Client: The site I have in mind centres on a tyrosine in a strand whose backbone is open to pairing. It belongs to the SSB domain of the single-stranded DNA-binding protein from Rickettsia prowazekii.

The target sequence is: LNKVILIGNVGRDPEIRTTGEGKKIINLSLATTETWKDRITSERKERTEWHRVVIFSEGLVSIVERYVTKGSKLYIEGSLQTRKWNDNSGQEKYTTEVVLQNFNSQL

My starting minibinder, 88 residues long, is: SSARERAIERAVDRAVRAWLESRRRGSLAPFARAAAELLEAIVGEVYIVVIVGIEELTPDQVRRKLRRVFRLFAAEADRDRARRRRHQ

Modelled complex:
């Protein structure tokens, strides 16, 4: 089972890109914040984690364009995918993303 | 908690109806708008629900998923409120 559920805030306006095949893809960053009390100092602590989110669903593009901006609170369901790419110096890099795609349209 | 659960069930019922309208119209916009408005009424904040492929589920599957989603939002909103009160 590969399922991720996140509730967080959008870090910047979503980026919409079109593939060479004409399919729209949405890229966004989602911040999740956890708060706890330090057991030693009794101070309140916060930790923010940033998640890269990619949306392949054309049906959602119009919703995201219309309703989602920096600061929007989202609930998303997706799966983890790690992709490999090479930077300008030829070094291999790995990026983990939360991917939202339609099961019926994905093989 | 019991009042919260009843509010969630009512919101789920209304969201399923909006989802059915979205299927009839071929657009997720009615569902997305209704879900956000219903969640705001429960938790006091605007939350946007993004679930890929929800239009292809059965009504029973949608109801179960929305019930889980709305409960998660309510719990998250409670944590946010508790955090803000501790900072005051």
């Amino acid at each position: 089972l590969n399922k991720v559920i996140l509730i967080g805030n959008v870090g910047r306006d979503p980026e919409i890109r079109t593939t060479g095949e004409g399919k729209k893809i949405i890229n966004l960053s989602l911040a999740t914040t956890e708060t706890w009390k330090d057991r030693i100092t009794s101070e309140r602590k916060e930790r923010t984690e940033w998640h890269r989110v990619v949306i392949f669903s054309e049906g959602l593009v119009s919703i995201v364009e219309r309703y989602v901006t920096k600061g929007s609170k989202l609930y998303i369901e997706g799966s983890l995918q790690t992709r490999k790419w090479n930077d300008n110096s030829g070094q291999e890099k790995y990026t983990t993303e939360v991917v939202l795609q339609n099961f019926n349209s994905q093989l | 908690s019991s009042a919260r659960e009843r509010a969630i069930e009512r919101a789920v019922d209304r969201a399923v109806r909006a989802w059915l309208e979205s299927r009839r119209r071929g657009s997720l916009a009615p569902f997305a708008r209704a879900a956000a408005e219903l969640l705001e009424a429960i938790v006091g904040e605007v939350y946007i629900v993004v679930i890929v492929g929800i239009e292809e589920l059965t009504p029973d599957q949608v109801r179960r998923k929305l019930r889980r989603v709305f409960r998660l939002f309510a719990a998250e909103a409670d944590r946010d409120r508790a955090r803000r009160r501790r900072h005051q």

Consultant: That is target Y75. The binder lays its first strand alongside it, with its second helix against target L60, I63 and Y67 and its third over target I7 and Y75. Every structure and outcome here is computed rather than measured.

Client: What does V52->Y do, in the loop after that binder strand?

Consultant: It probably scores below the start, which remains the current lead. Valine rests against target L60, L100, Q101 and N102. Tyrosine keeps Q101 but turns toward target G78, S79 and F103, with a backbone hydrogen bond to E77. The binder shifts, suggesting that the ring does not fit where valine sits.

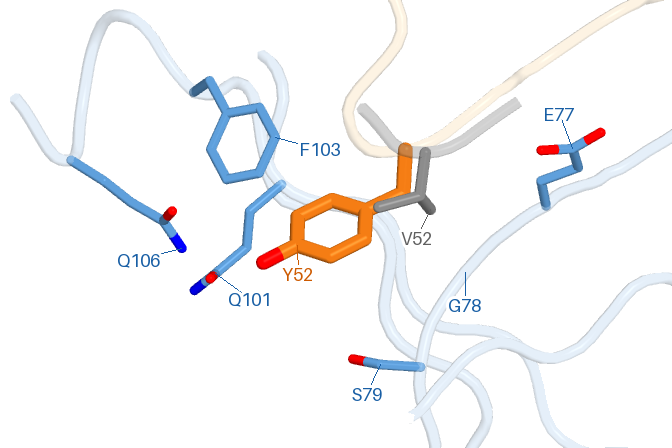
V52->Y near target E77, S79, Q101 and F103, with the old binder laid onto the new pose, the old side chain gray, the new one orange and target residues blue. In every panel, a dashed line is a polar contact in that particular model; a bond that most other predictions lack is treated as absent in the text.

Client: And L28->Y, in the binder's second helix?

Consultant: Predicted affinity is essentially unchanged, so leucine stays. The ring meets target G59 and I63 instead of L60, apparently trading one patch of the helix for another of similar value.

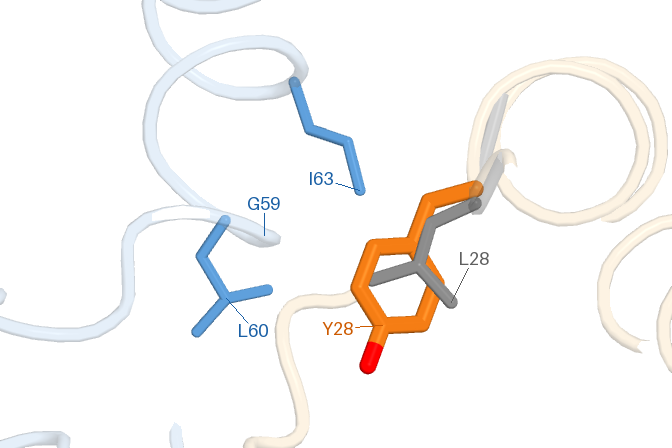
L28->Y beside target G59, L60 and I63.

Client: How does the binder loop change G53->N fare?

Consultant: It scores below the current lead and is dropped. Glycine only grazes target N102, and with asparagine the binder cannot be placed reliably, so contacts offer no explanation. The loop may need glycine's small size or backbone freedom.

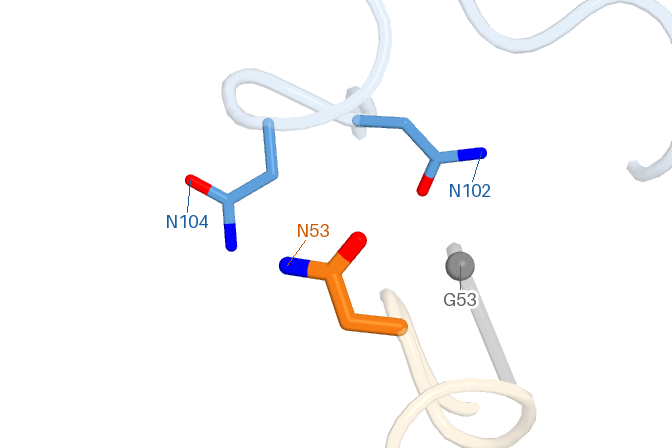
G53->N with target N102 and N104.

Client: What about V50->L, within the binder's first strand?

Consultant: Predicted affinity increases greatly, and this becomes the current lead. Valine touches target L60, I76 and L100. Leucine keeps those and also reaches I63 and V64, while its backbone pairs with target E77 as well as Y75. The longer side chain probably fills the hydrophobic pocket between the target's helix and sheet more completely.

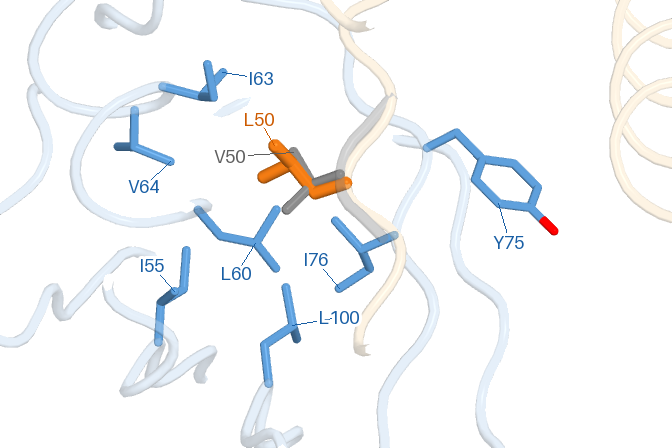
V50->L among target L60, I63, V64, I76 and L100.

Client: On that background, what comes of K65->R in the binder's third helix?

Consultant: The two score about level, and lysine is retained. Either residue forms a salt bridge with target E77 while sitting near the positive target K3, so the balance of attraction and repulsion probably changes little.

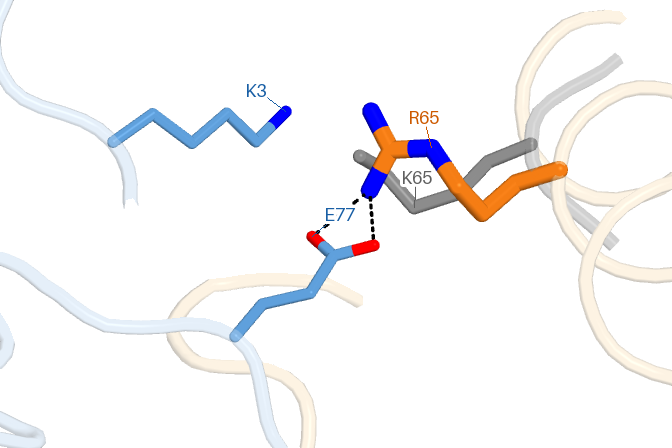
K65->R with target K3 and E77.

Client: Suppose the binder takes L50->H + V52->T.

Consultant: The pair is predicted to destabilize the complex and is not kept. Histidine hydrogen-bonds to the backbone of target Q101 but gives up I63, V64 and I76. Threonine bonds to the backbone of target E77 in place of valine's contacts with L100, Q101 and N102, and the binder shifts. New hydrogen bonds seem a poor exchange for nonpolar packing here, though neither change is tested alone.

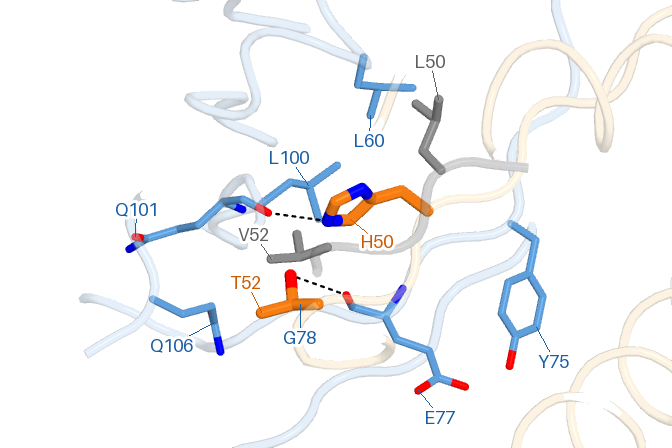
L50->H + V52->T near target L60, E77, L100 and Q101.

Client: What happens with R86->I, near the end of the binder's third helix?

Consultant: It scores above the current lead and takes its place. Arginine lies against target R44, putting positive charges together, whereas isoleucine is neutral and hardly reaches it. The gain probably comes from relieving repulsion, since no new packing appears.

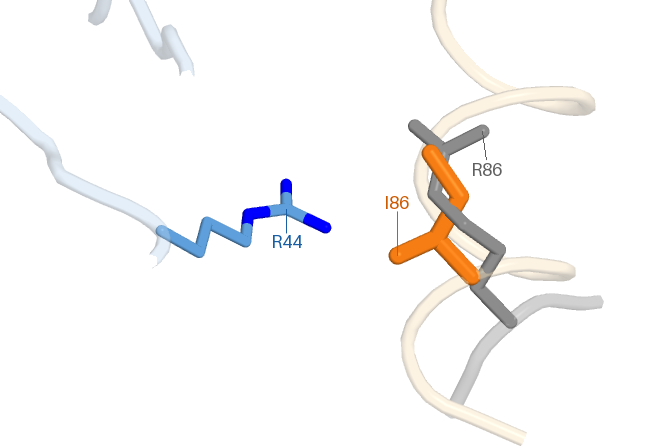
R86->I beside target R44.

Client: How about G53->W in the binder loop?

Consultant: Predicted affinity decreases sharply, so glycine stays. Where glycine just brushes target N102, tryptophan lies against N102, F103 and L107, yet binder L50 loses touch with target L100. Together with the asparagine trial, this suggests that a side chain here disturbs the loop or the neighbouring strand, whatever surface it adds.

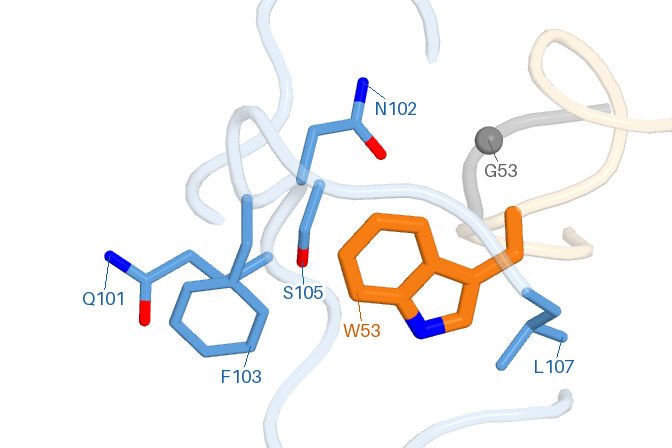
G53->W with target N102, F103 and L107.

Client: And E45->D + V46->P, in the loop leading into the binder's first strand?

Consultant: Together they are predicted to stabilize the complex greatly, and both carry forward. Aspartate still touches target K73 but lacks glutamate's salt bridge, and proline, like valine, scarcely meets K73. Binder Y47 gains contact with target L74, and binder R33 settles against target Y67. These modest differences hardly explain so large a gain. Proline restricts the backbone and may hold the loop ready for pairing, but the trial cannot separate the two changes.

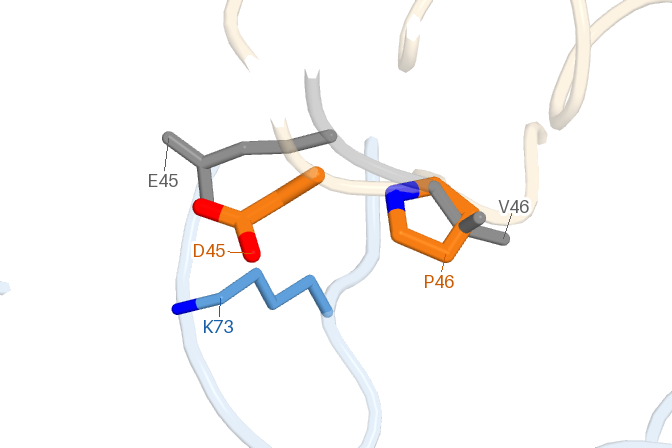
E45->D + V46->P beside target K73.

Client: What does I48->L + L50->I do to the binder strand?

Consultant: That variant scores below the current lead and is set aside. Backbone pairing survives, but position 48 loses target V68, and position 50 loses target I63 and V64 while picking up L74. Isoleucine, like valine, branches close to the backbone and may not reach as leucine does, although either change could contribute to the drop.

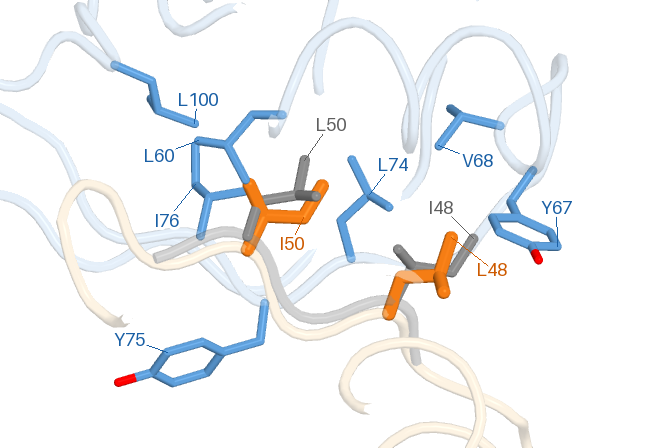
I48->L + L50->I among target L60, Y67, V68, L74 and I76.

Client: And binder I48->F by itself?

Consultant: There is no clear change in predicted affinity, so isoleucine remains. Phenylalanine keeps target Y67, L74 and the backbone pairing but loses V68, and binder L50 moves off target I63 and V64 toward L74. The larger ring may make up for those losses, which evidently do not decide an outcome on their own.

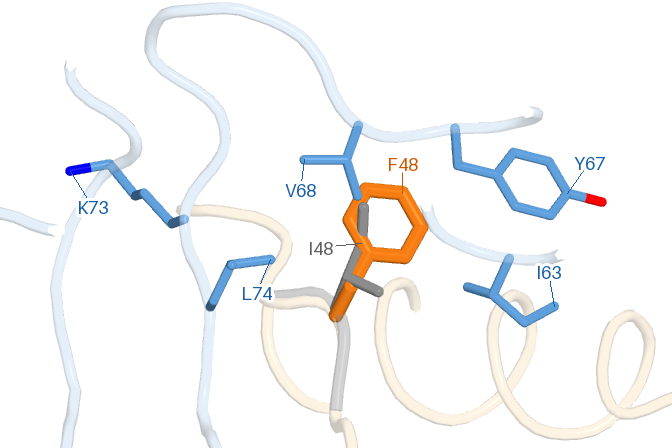
I48->F near target Y67, V68 and L74.

Client: What is the outcome of Y47->H + L72->M, in the binder's loop and third helix?

Consultant: Predicted affinity decreases, and neither is adopted. Tyrosine spans target I7, K73 and L74, while histidine holds only K73. Methionine keeps leucine's contact with target I7 and adds Y75. Reduced coverage by the smaller ring is a plausible cause, but methionine may share the responsibility.

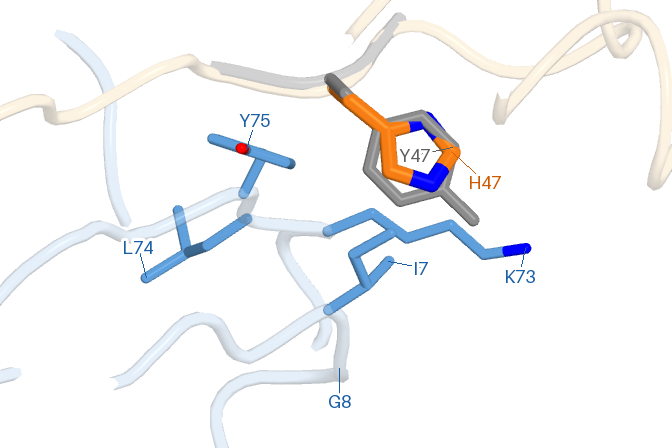
Y47->H with target I7, K73 and L74.

Client: What if binder position 28 takes L28->W?

Consultant: It is predicted to destabilize the complex, so the current lead stands. Leucine by now touches target G59 and I63, and tryptophan reaches nothing further. Elsewhere, binder R33 no longer lies against target Y67, and binder H87 parts from target R44. Since tyrosine is tolerated in the earlier background, the still larger ring may be nudging the binder, but the local contacts do not show why.

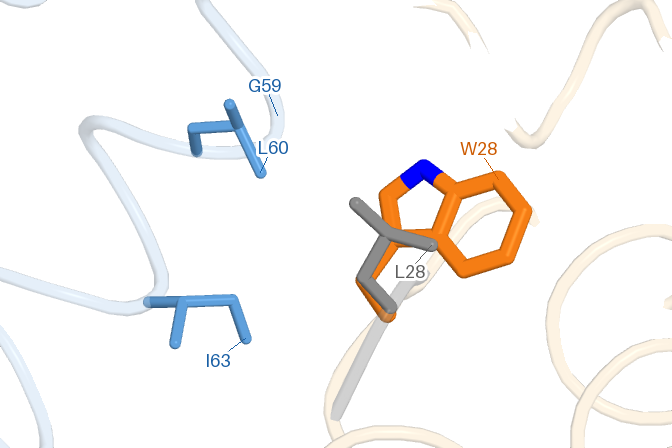
L28->W beside target G59, L60 and I63.

Client: And its neighbour on the binder, A29->W?

Consultant: This scores below the current lead, and alanine is kept. Alanine sits at the fringe of target I63, R66 and Y67. Tryptophan presses against I63 and Y67, but binder L28 loses target I63 and binder R33 loses its hydrogen bond to target Y67. The ring seems to compete for surface that its neighbours already use.

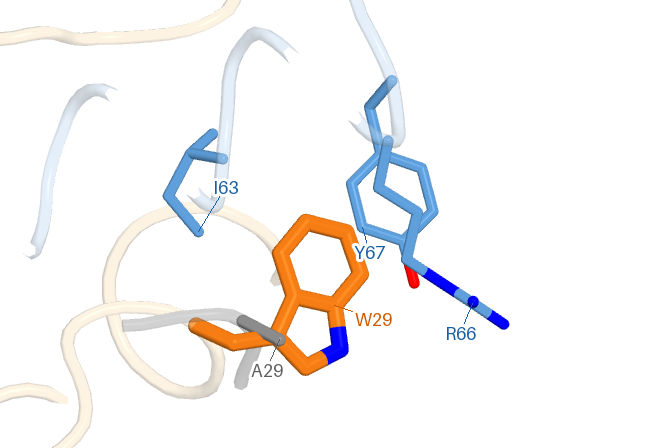
A29->W near target I63, R66 and Y67.

Client: How does the binder do with Y47->F?

Consultant: Predicted affinity decreases, leaving tyrosine in place. Both rings contact target I7, K73 and L74, so the contacts at this position do not account for it. The hydroxyl may help through the loop's shape or its exposure to water, but that is an inference.

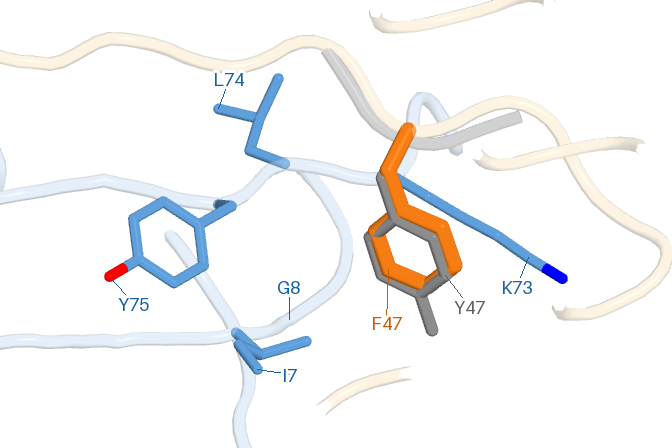
Y47->F with target I7, K73 and L74.

Client: What about V69->L, in the binder's third helix?

Consultant: It scores about the same as the current lead and is not carried forward. Both side chains rest on target Y75, which seems to accept either aliphatic residue with no reward for extra length.

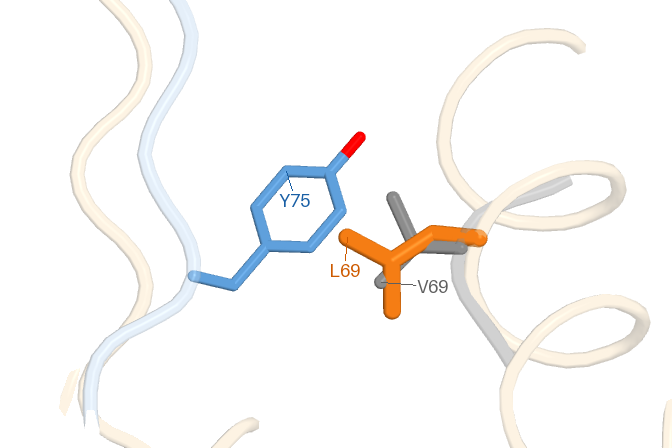
V69->L against target Y75.

Client: Which design comes out best overall?

Consultant: The one carrying E45->D + V46->P + V50->L + R86->I. It scores far above the start, and its interface is predicted with confidence.

Its sequence is: SSARERAIERAVDRAVRAWLESRRRGSLAPFARAAAELLEAIVGDPYIVLIVGIEELTPDQVRRKLRRVFRLFAAEADRDRARRRIHQ

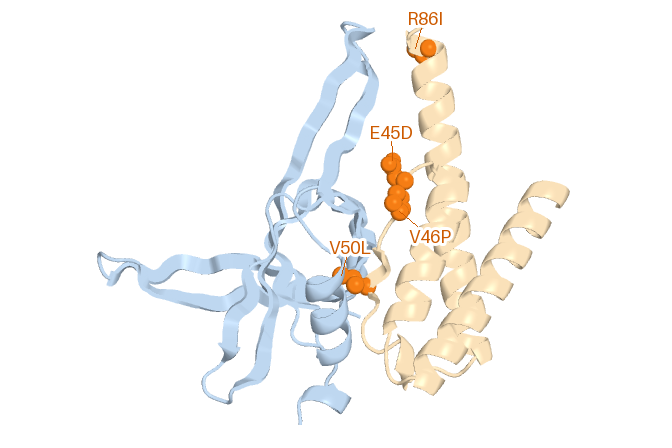
The whole final complex, with the target pale blue, the binder pale orange and the side chains that differ from the start as orange spheres.

Client: So what does this target want from a binder?

Consultant: The predictions favor a strand that pairs with the backbone of target K73, Y75 and E77 and supplies well-fitted hydrophobic side chains. Leucine at binder position 50 is the clearest preference, reaching target L60, I63, V64, I76 and L100. Binder position 48 takes isoleucine or phenylalanine against target Y67 and L74.

Around that strand, they favor binder D45 and P46 as a pair, tyrosine at 47, valine at 52 and glycine at 53. In the binder's helices, leucine or tyrosine serves at 28, lysine or arginine at 65 opposite target E77, and valine or leucine at 69 over target Y75. At binder position 86, neutral isoleucine is preferred to a positive charge beside target R44.

They argue against tryptophan at binder positions 28, 29 and 53, and against making 50 and 52 polar together. Added bulk helps the modelled complex where it fills the pocket between helix and sheet, and brings no gain at the surrounding positions tried.